# A helical minibinder on the strands of LptA

The starting design was a 66-residue helical minibinder modelled against LptA, a lipopolysaccharide export protein from Methylococcaceae.

Target sequence: MNKIKQGGNPKLSGLALLGLLAAAQPVPALDSDSKQPMYIESDTATYDEKKGETIYVGNVKATQGSLEVYGDKMTVYQKDNKTDKIIILGRPARLKQRPEGGDQDMHGTGQRADYFPETGILILYDKAVTWEGEDINISEHVVRSDRIEYDTRNSLYKAGNASTGSKRVHVTIQPKKEAEDSASPAP

Starting binder: SNIYTEEEKAELRKMKDEAMKPFSEIHLILISDEIKKLSDEEIKELKKMMRELAKLIQELQAMIEQ

Predicted starting complex, target first:
């Protein structure tokens, strides 16, 4: 079976359909990261159609607009032709994103990241850290927790789950804030 | 189990990288709203292409590891 060495074989007709897809429907340009096309790169991939799972393994890089995520393994779960969630594992998994209108990148690390495309929420697990700017050591805001939730649509990271009616997630925020220095008259 | 030279492995990696591109592009279509514009038969054909590309990628990776 030497068909891999030769182009134009009938077994490669699936690649001709691929060319048709690229020509038929260009993805429109969107102005937010969550509306941009996603690109996923890795050393290898598997596709389990019965489970609705696509798995990327080795030097995984995923991008969506300015959002970049790196890990060792990424699993994309689909149900009824919709993406349910994406799980990225790494040592650590790493992310960065340029906040809309910002002049510095937000960075994050954790052993695992869960991304929910429908809401744009990303959750870092297990020794999770986020910071703003290139150098964590001089960042004004560094958050460390077992769990950090980040809203990729609004370019915000949050200490815990801001959803109404949800359990609160404990997050320790170390940077000092100046918001308490309001001059309120006492008695 | 070094069946291939380093030059041959470099060629296999290039072929794998070339297969990874259409694999991820088809996957993008299947996880986006573009899927709503496709018939059930077209969706089946895209999923078949993903299965074939995944098999090719796995075969190339196994050859590289030999």
């Amino acid at each position: 079976m030497n068909k891999i060495k030769q182009g134009g074989n009938p077994k490669l007709s699936g690649l001709a359909l691929l060319g048709l897809l690229a020509a038929a429907q260009p993805v429109p340009a969107l102005d937010s990261d969550s509306k941009q096309p996603m690109y996923i790169e890795s050393d290898t991939a598997t596709y389990d159609e019965k489970k609705g799972e696509t798995i990327y393994v080795g030097n995984v890089k995923a991008t969506q607009g300015s959002l970049e995520v790196y890990g060792d393994k990424m699993t994309v779960y689909q149900k009824d032709n919709k993406t349910d969630k994406i799980i990225i594992l790494g040592r650590p998994a790493r992310l960065k994103q340029r906040p809309e209108g910002g002049d510095q990148d937000m960075h994050g690390t954790g052993q695992r990241a869960d991304y929910f495309p429908e809401t744009g929420i990303l959750i870092l697990y297990d020794k999770a850290v986020t910071w703003e700017g290139e150098d964590i050591n001089i960042s004004e805001h560094v958050v460390r927790s077992d769990r950090i939730e980040y809203d990729t649509r609004n370019s915000l990271y949050k200490a815990g789950n801001a959803s109404t009616g949800s359990k609160r997630v404990h997050v320790t925020i170390q940077p000092k804030k100046e918001a308490e220095d309001s001059a309120s008259p006492a008695p | 189990s070094n069946i291939y030279t380093e030059e041959e492995k470099a060629e296999l990696r290039k072929m794998k990288d070339e297969a990874m591109k259409p694999f991820s592009e088809i996957h993008l279509i299947l996880i986006s709203d573009e899927i709503k514009k496709l018939s059930d038969e077209e969706i089946k054909e895209l999923k078949k292409m993903m299965r074939e590309l995944a098999k090719l990628i796995q075969e190339l990776q196994a050859m590289i590891e030999q």

Binder helices 1 and 3 lay against the target's strands. From helix 1, M20, F23 and H27 covered a patch around target A45, T54 and Y56, with H27 hydrogen bonding to the latter two. From helix 3, K47, M50 and R51 gathered around target Y47, while Q58 hydrogen bonded to the backbone of target A45.

All structures and outcomes here came from computer prediction, and none was measured experimentally. Each variant was built from, and compared with, the best design so far, called the parent.

## Helices 1 and 3 against the strands

The first variant combined M20→R and K37→L. M20 had rested against target T44, A45 and Y56, while K37 had no lasting contact. The modelled interface deteriorated sharply, and the binder could not be placed reliably. Burying a charge where a flexible nonpolar side chain had fitted was a plausible cause, although the mutations were not tested separately.

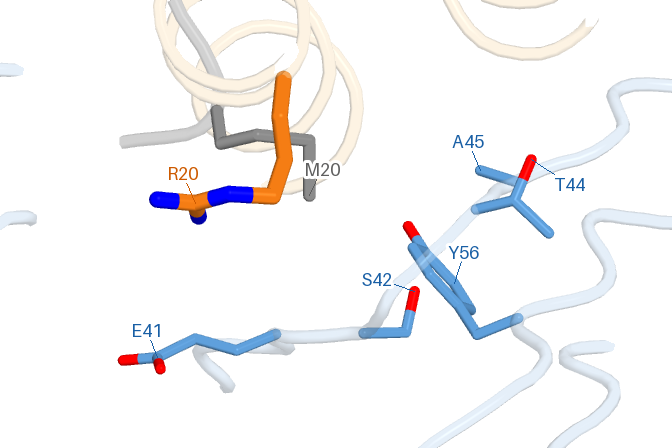
M20→R near target T44, A45 and Y56, with the old side chain in gray, the new one in orange and target residues in blue. In every panel, a dashed line is a polar contact in that particular model; some don't hold up in repeat predictions, and the text doesn't count them.

Next came L28→I with A54→Y. L28 had leaned on target P37 and M38, and A54 had only grazed target A45, T46 and Y47. This variant was predicted to bind worse. I28 met target M38, Y39 and I40, and Y54 pressed against the residues alanine had grazed, but the binder shifted and Q58 lost target T46. Either new shape could have disturbed the fit.

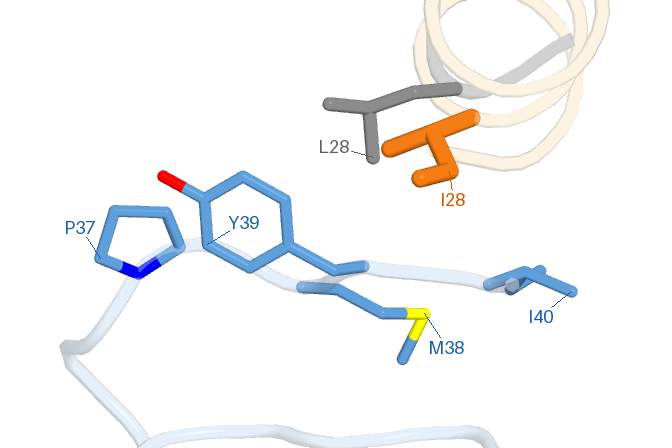
L28→I beside target P37, M38, Y39 and I40.

K16→Y was paired with F23→L. K16 had hydrogen bonded to the backbone of target D43, and F23 had nestled among target A45, Y47, T54 and Y56. Predicted binding was far worse, with no dependable placement. Losing the lysine's hydrogen bond, the broad phenyl ring between the target's tyrosines, or both could have been responsible.

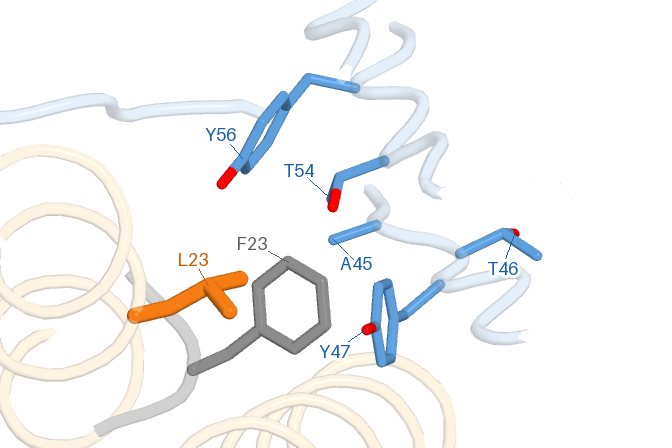
F23→L among target A45, Y47, T54 and Y56.

Q58→N shortened a side chain that had touched target T46 and bonded to the backbone of target A45. The modelled interface deteriorated. N58 kept the hydrogen bond but lay against target T44 instead. The binder moved, and its K16 and K47 gained salt bridges while K47 lost its bond to target N81. The shorter amide may have kept its backbone partner at the expense of the overall fit.

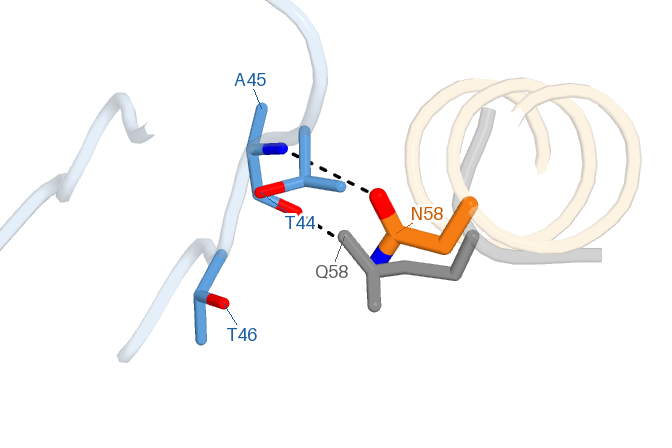
Q58→N beside target T44, A45 and T46.

## The far end of helix 1

I26→F and L30→H were introduced together. I26 had no regular partner, whereas the backbone of L30 hydrogen bonded to target Q78. The variant was predicted to bind much worse, and its position became uncertain. Histidine retains the same backbone groups, so ring bulk at either site or polarity at position 30 seemed a likelier cause.

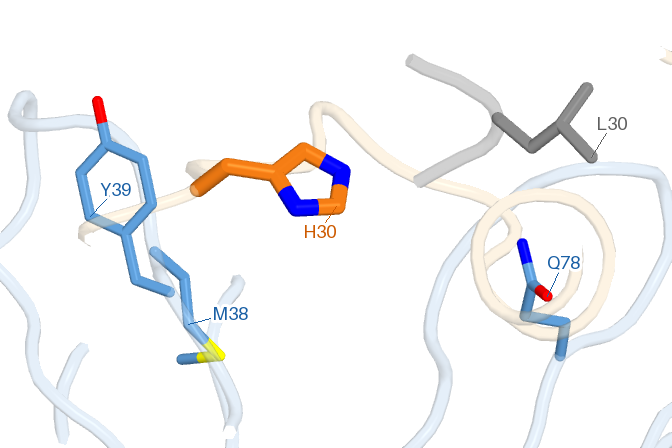
L30→H near target M38, Y39 and Q78, with the variant laid onto the parent's pose.

I26→A trimmed that same unengaged isoleucine on its own. Predicted binding was essentially unchanged, and the parent was kept. A26 also stayed clear of the target, although L30 gained contact with target Q78. The isoleucine's bulk apparently contributed little.

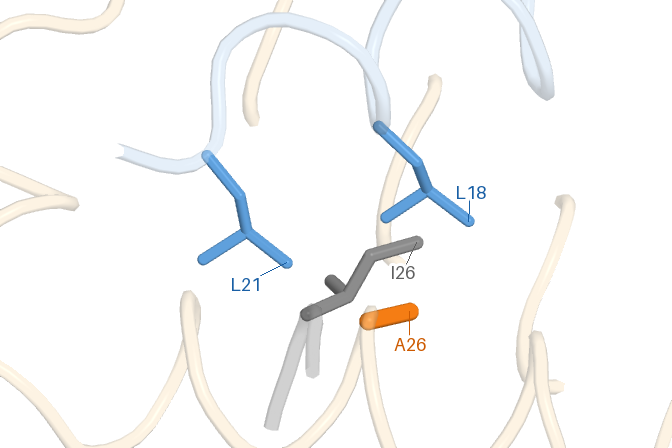
I26→A near target L18 and L21.

## Along helix 3

K37→Q accompanied K47→H. K37 had made no lasting contact, but K47 had lain along target Y47 and E49 and hydrogen bonded to target N81. The pair was predicted to bind worse. Q37 remained unengaged, while H47 bonded to target Y47 and touched E49 in a shifted pose, without the link to N81. Lysine's reach and charge may have suited this site better, though the mutation was not isolated.

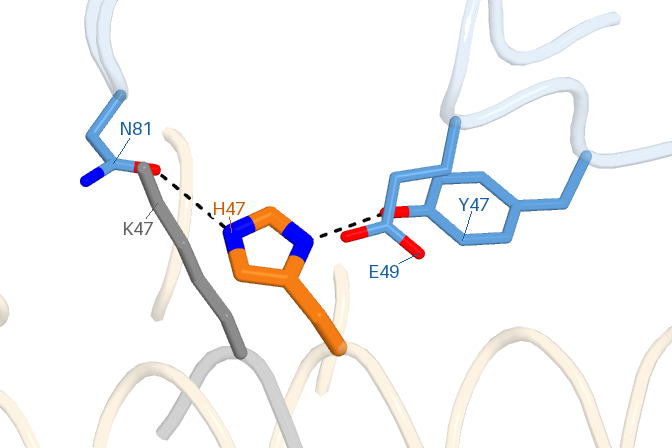
K47→H among target Y47, E49 and N81.

I43→M replaced a residue that only brushed target N81. The modelled interface deteriorated. M43 brushed the same residue, but the binder settled differently, and the contacts offered no clear explanation.

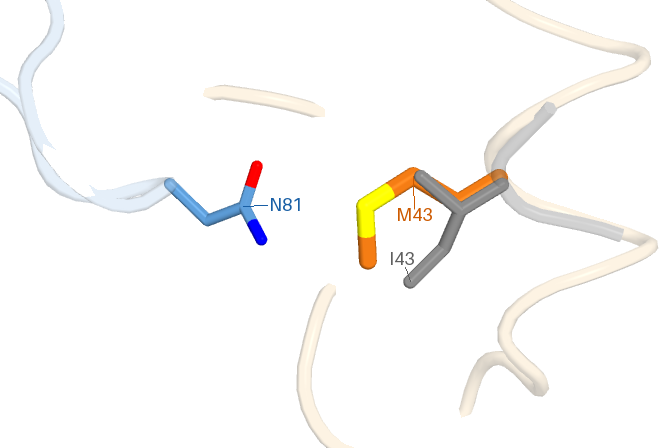
I43→M beside target N81.

A54→I enlarged the alanine lying just within reach of target A45, T46 and Y47. This single mutation was predicted to bind far worse. I54 pressed on target A45 and T46, and the binder shifted. Its S24 gained target I40 and its K47 a salt bridge to target E49, but the K47 bond to target N81 and the Q58 contact with target T46 disappeared. The gap probably suited a small residue. Since the earlier tyrosine variant had suffered less, branching close to the backbone may have mattered alongside size.

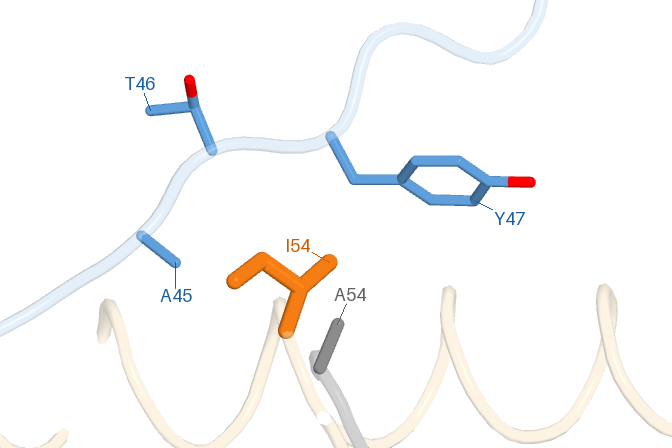
A54→I against target A45, T46 and Y47.

E45→D shortened an acidic residue with no regular target partner. The modelled interface was about as good as before, so the parent stayed. D45 also made no lasting contact, as might be expected of a conservative change away from the binding face.

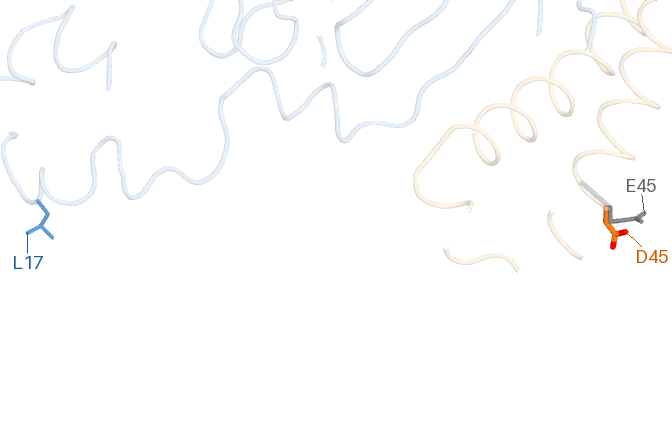
E45→D, shown with target L17.

## The flanks of helix 1

M15→R was combined with L28→M. M15 had stood clear of the target, while L28 had rested on target P37 and M38. This variant was predicted to bind better and became the parent. R15 found no firm partner, and M28 lay against target M38 and I40 as the binder shifted. Unbranched methionine may have followed this surface more easily than leucine or isoleucine, but the gain could not be assigned to one mutation.

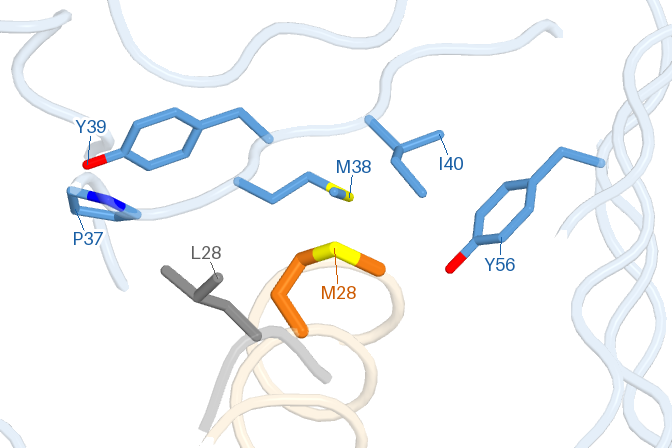
L28→M near target P37, M38, Y39 and I40.

I26→L then altered the branching of the still unengaged isoleucine. The modelled interface improved, and the mutation was carried forward. L26 reached L21 in a target helix. In the adjusted pose, I29 also met target L21, L30 met target Q78, and M28 traded target I40 for P37, while I35 left target N81. Because alanine had been neutral here, the benefit probably came from leucine's nonpolar reach and the accompanying rearrangement rather than from removing isoleucine.

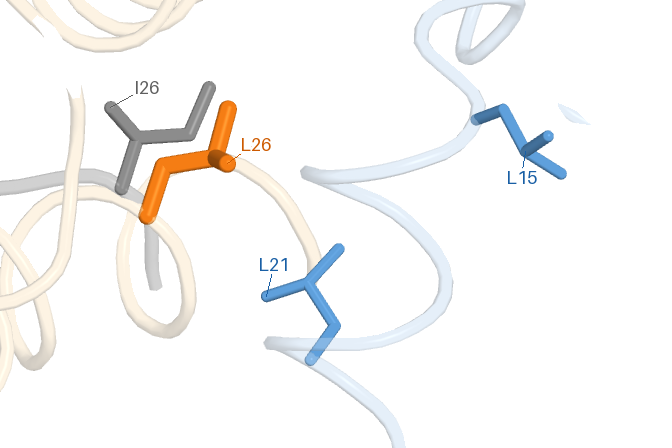
I26→L near target L15 and L21.

F23→Y and L26→E added polar groups at two sites. F23 had occupied the patch formed by target A45, Y47, T54 and Y56, and L26 had touched target L21. Predicted binding fell steeply, leaving no trustworthy arrangement. A buried hydroxyl or a carboxylate beside a leucine could each have been costly, since both give up water on binding.

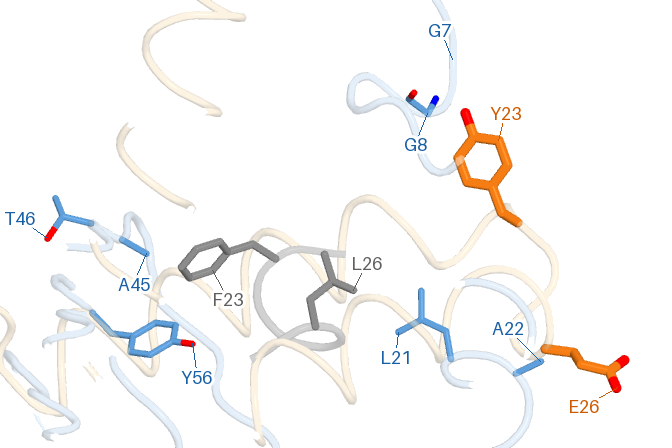
F23→Y and L26→E near target L21, A45 and Y56, with the variant laid onto the parent's pose.

## Around target Y47 and the neighbouring strands

R15→M restored the original methionine, alongside R51→H. R15 had by then been grazing target N9, while R51 had lain on target Y47 and formed a salt bridge with target E49. The variant was predicted to bind better, and both mutations were retained. M15 had no lasting partner and H51 only skimmed target Y47, but K47 took up a salt bridge to target E49 and A54 settled against target T46. Removing the long arginine at 51 may have made room for these contacts, although the reversion could also have helped.

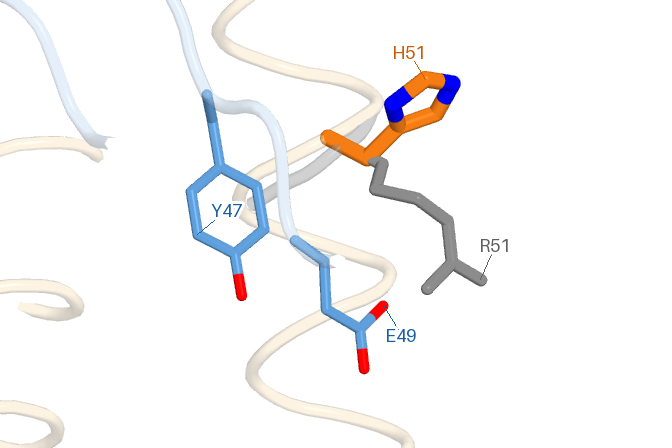
R51→H beside target Y47 and E49.

M49→L came with Q58→E. M49 had no regular contact, and Q58 had rested against target T46. The modelled interface deteriorated. L49 brushed target L18, while E58 lost touch with the target. Glutamate matches glutamine's length but is charged and lacks the amide donor, which may have made this strand edge less welcoming. A contribution from L49 remained possible.

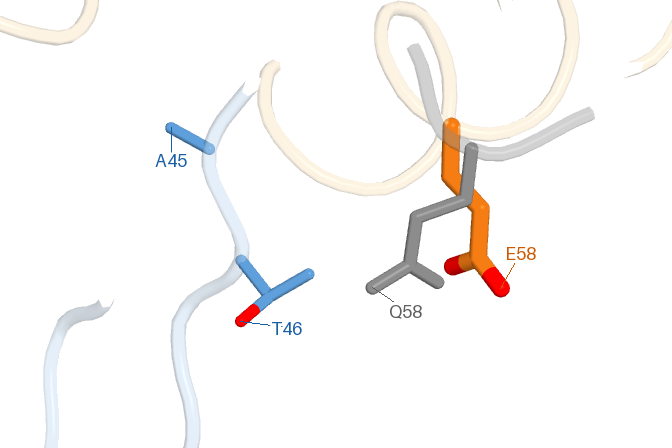
Q58→E beside target A45 and T46.

H27→Q and K47→Y changed two well-connected residues. H27 had hydrogen bonded to target T54 and Y56 and touched V76, while K47 had engaged target Y47, E49 and N81. The variant was predicted to bind far worse, with no convincing placement. Glutamine lacks histidine's flat ring and tyrosine cannot form lysine's salt bridge, so either loss might have sufficed.

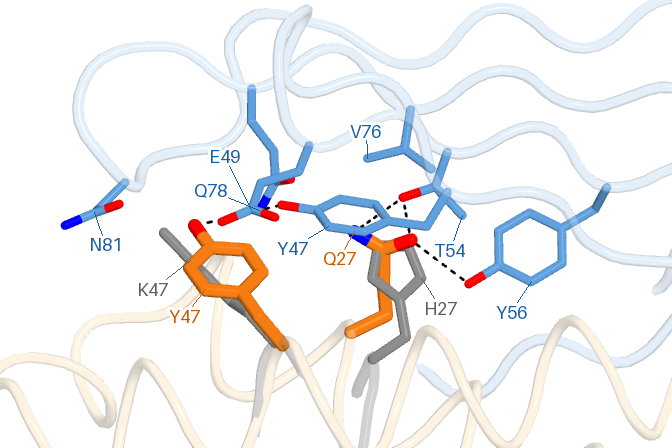
H27→Q and K47→Y among target Y47, E49, T54, Y56 and N81.

L53→F enlarged a residue with no consistent target contact. The modelled interface deteriorated severely. F53 also stayed off the target, and H51 gained contacts with target Y47 and E49, but S24 and M28 lost target Y39 and I31 lost target M38. The ring may have disturbed the binder's own helix packing, indirectly moving helix 1.

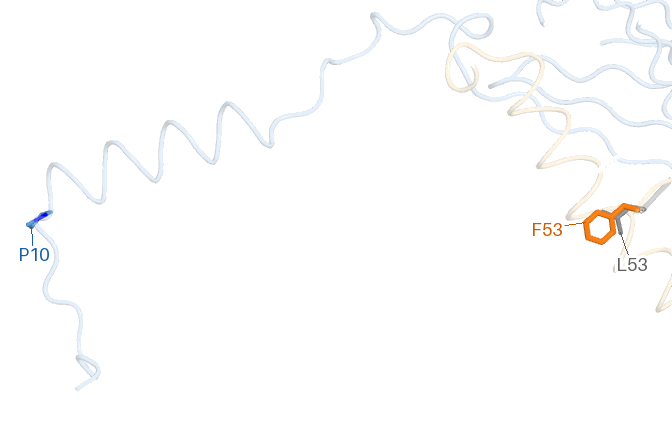
L53→F, shown with target P10.

## The interface as a whole

The best design was the parent produced by R15→M and R51→H. It differed from the start by I26→L, L28→M and R51→H, and was predicted to bind far better, with a confidently modelled interface.

Final binder: SNIYTEEEKAELRKMKDEAMKPFSELHMILISDEIKKLSDEEIKELKKMMHELAKLIQELQAMIEQ

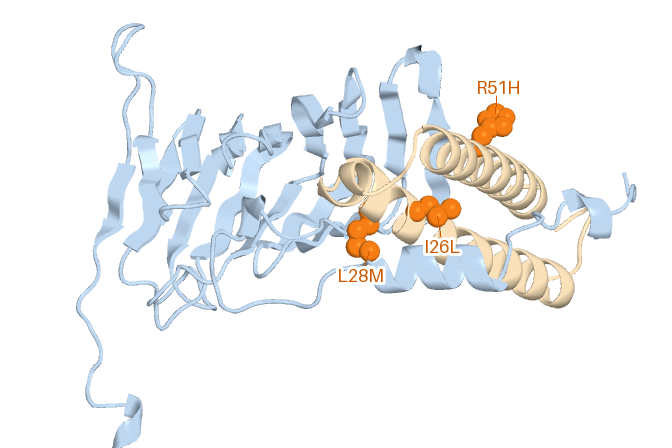
The final complex, with the target in pale blue, the binder in pale orange and side chains that differ from the start as orange spheres.

The predictions favored a core of nonpolar M20 and aromatic F23 over target A45 and Y56, with H27 supplying a ring and hydrogen bonds to target T54 and Y56. Long, positive side chains served the edges, K16 at the backbone of target D43 and K47 at target E49 and N81. These preferences rested on contacts and paired mutations.

Further along helix 1, the predictions favored flexible M28 against target P37 to Y39, and leucine at 26, although target L21 was contacted by E25 rather than L26 in the final model. On helix 3 they favored a small residue at 54 and the longer neutral amide at 58, both against target T46, and accommodated a compact histidine at 51.

Changes to avoid, on this computed evidence, included added bulk at binder positions 53 and 54, methionine at 43 and shortening at 58. Less certainly, the predictions also disfavored charge at 20, 26 or 58 and replacement of F23, H27, L30 or K47.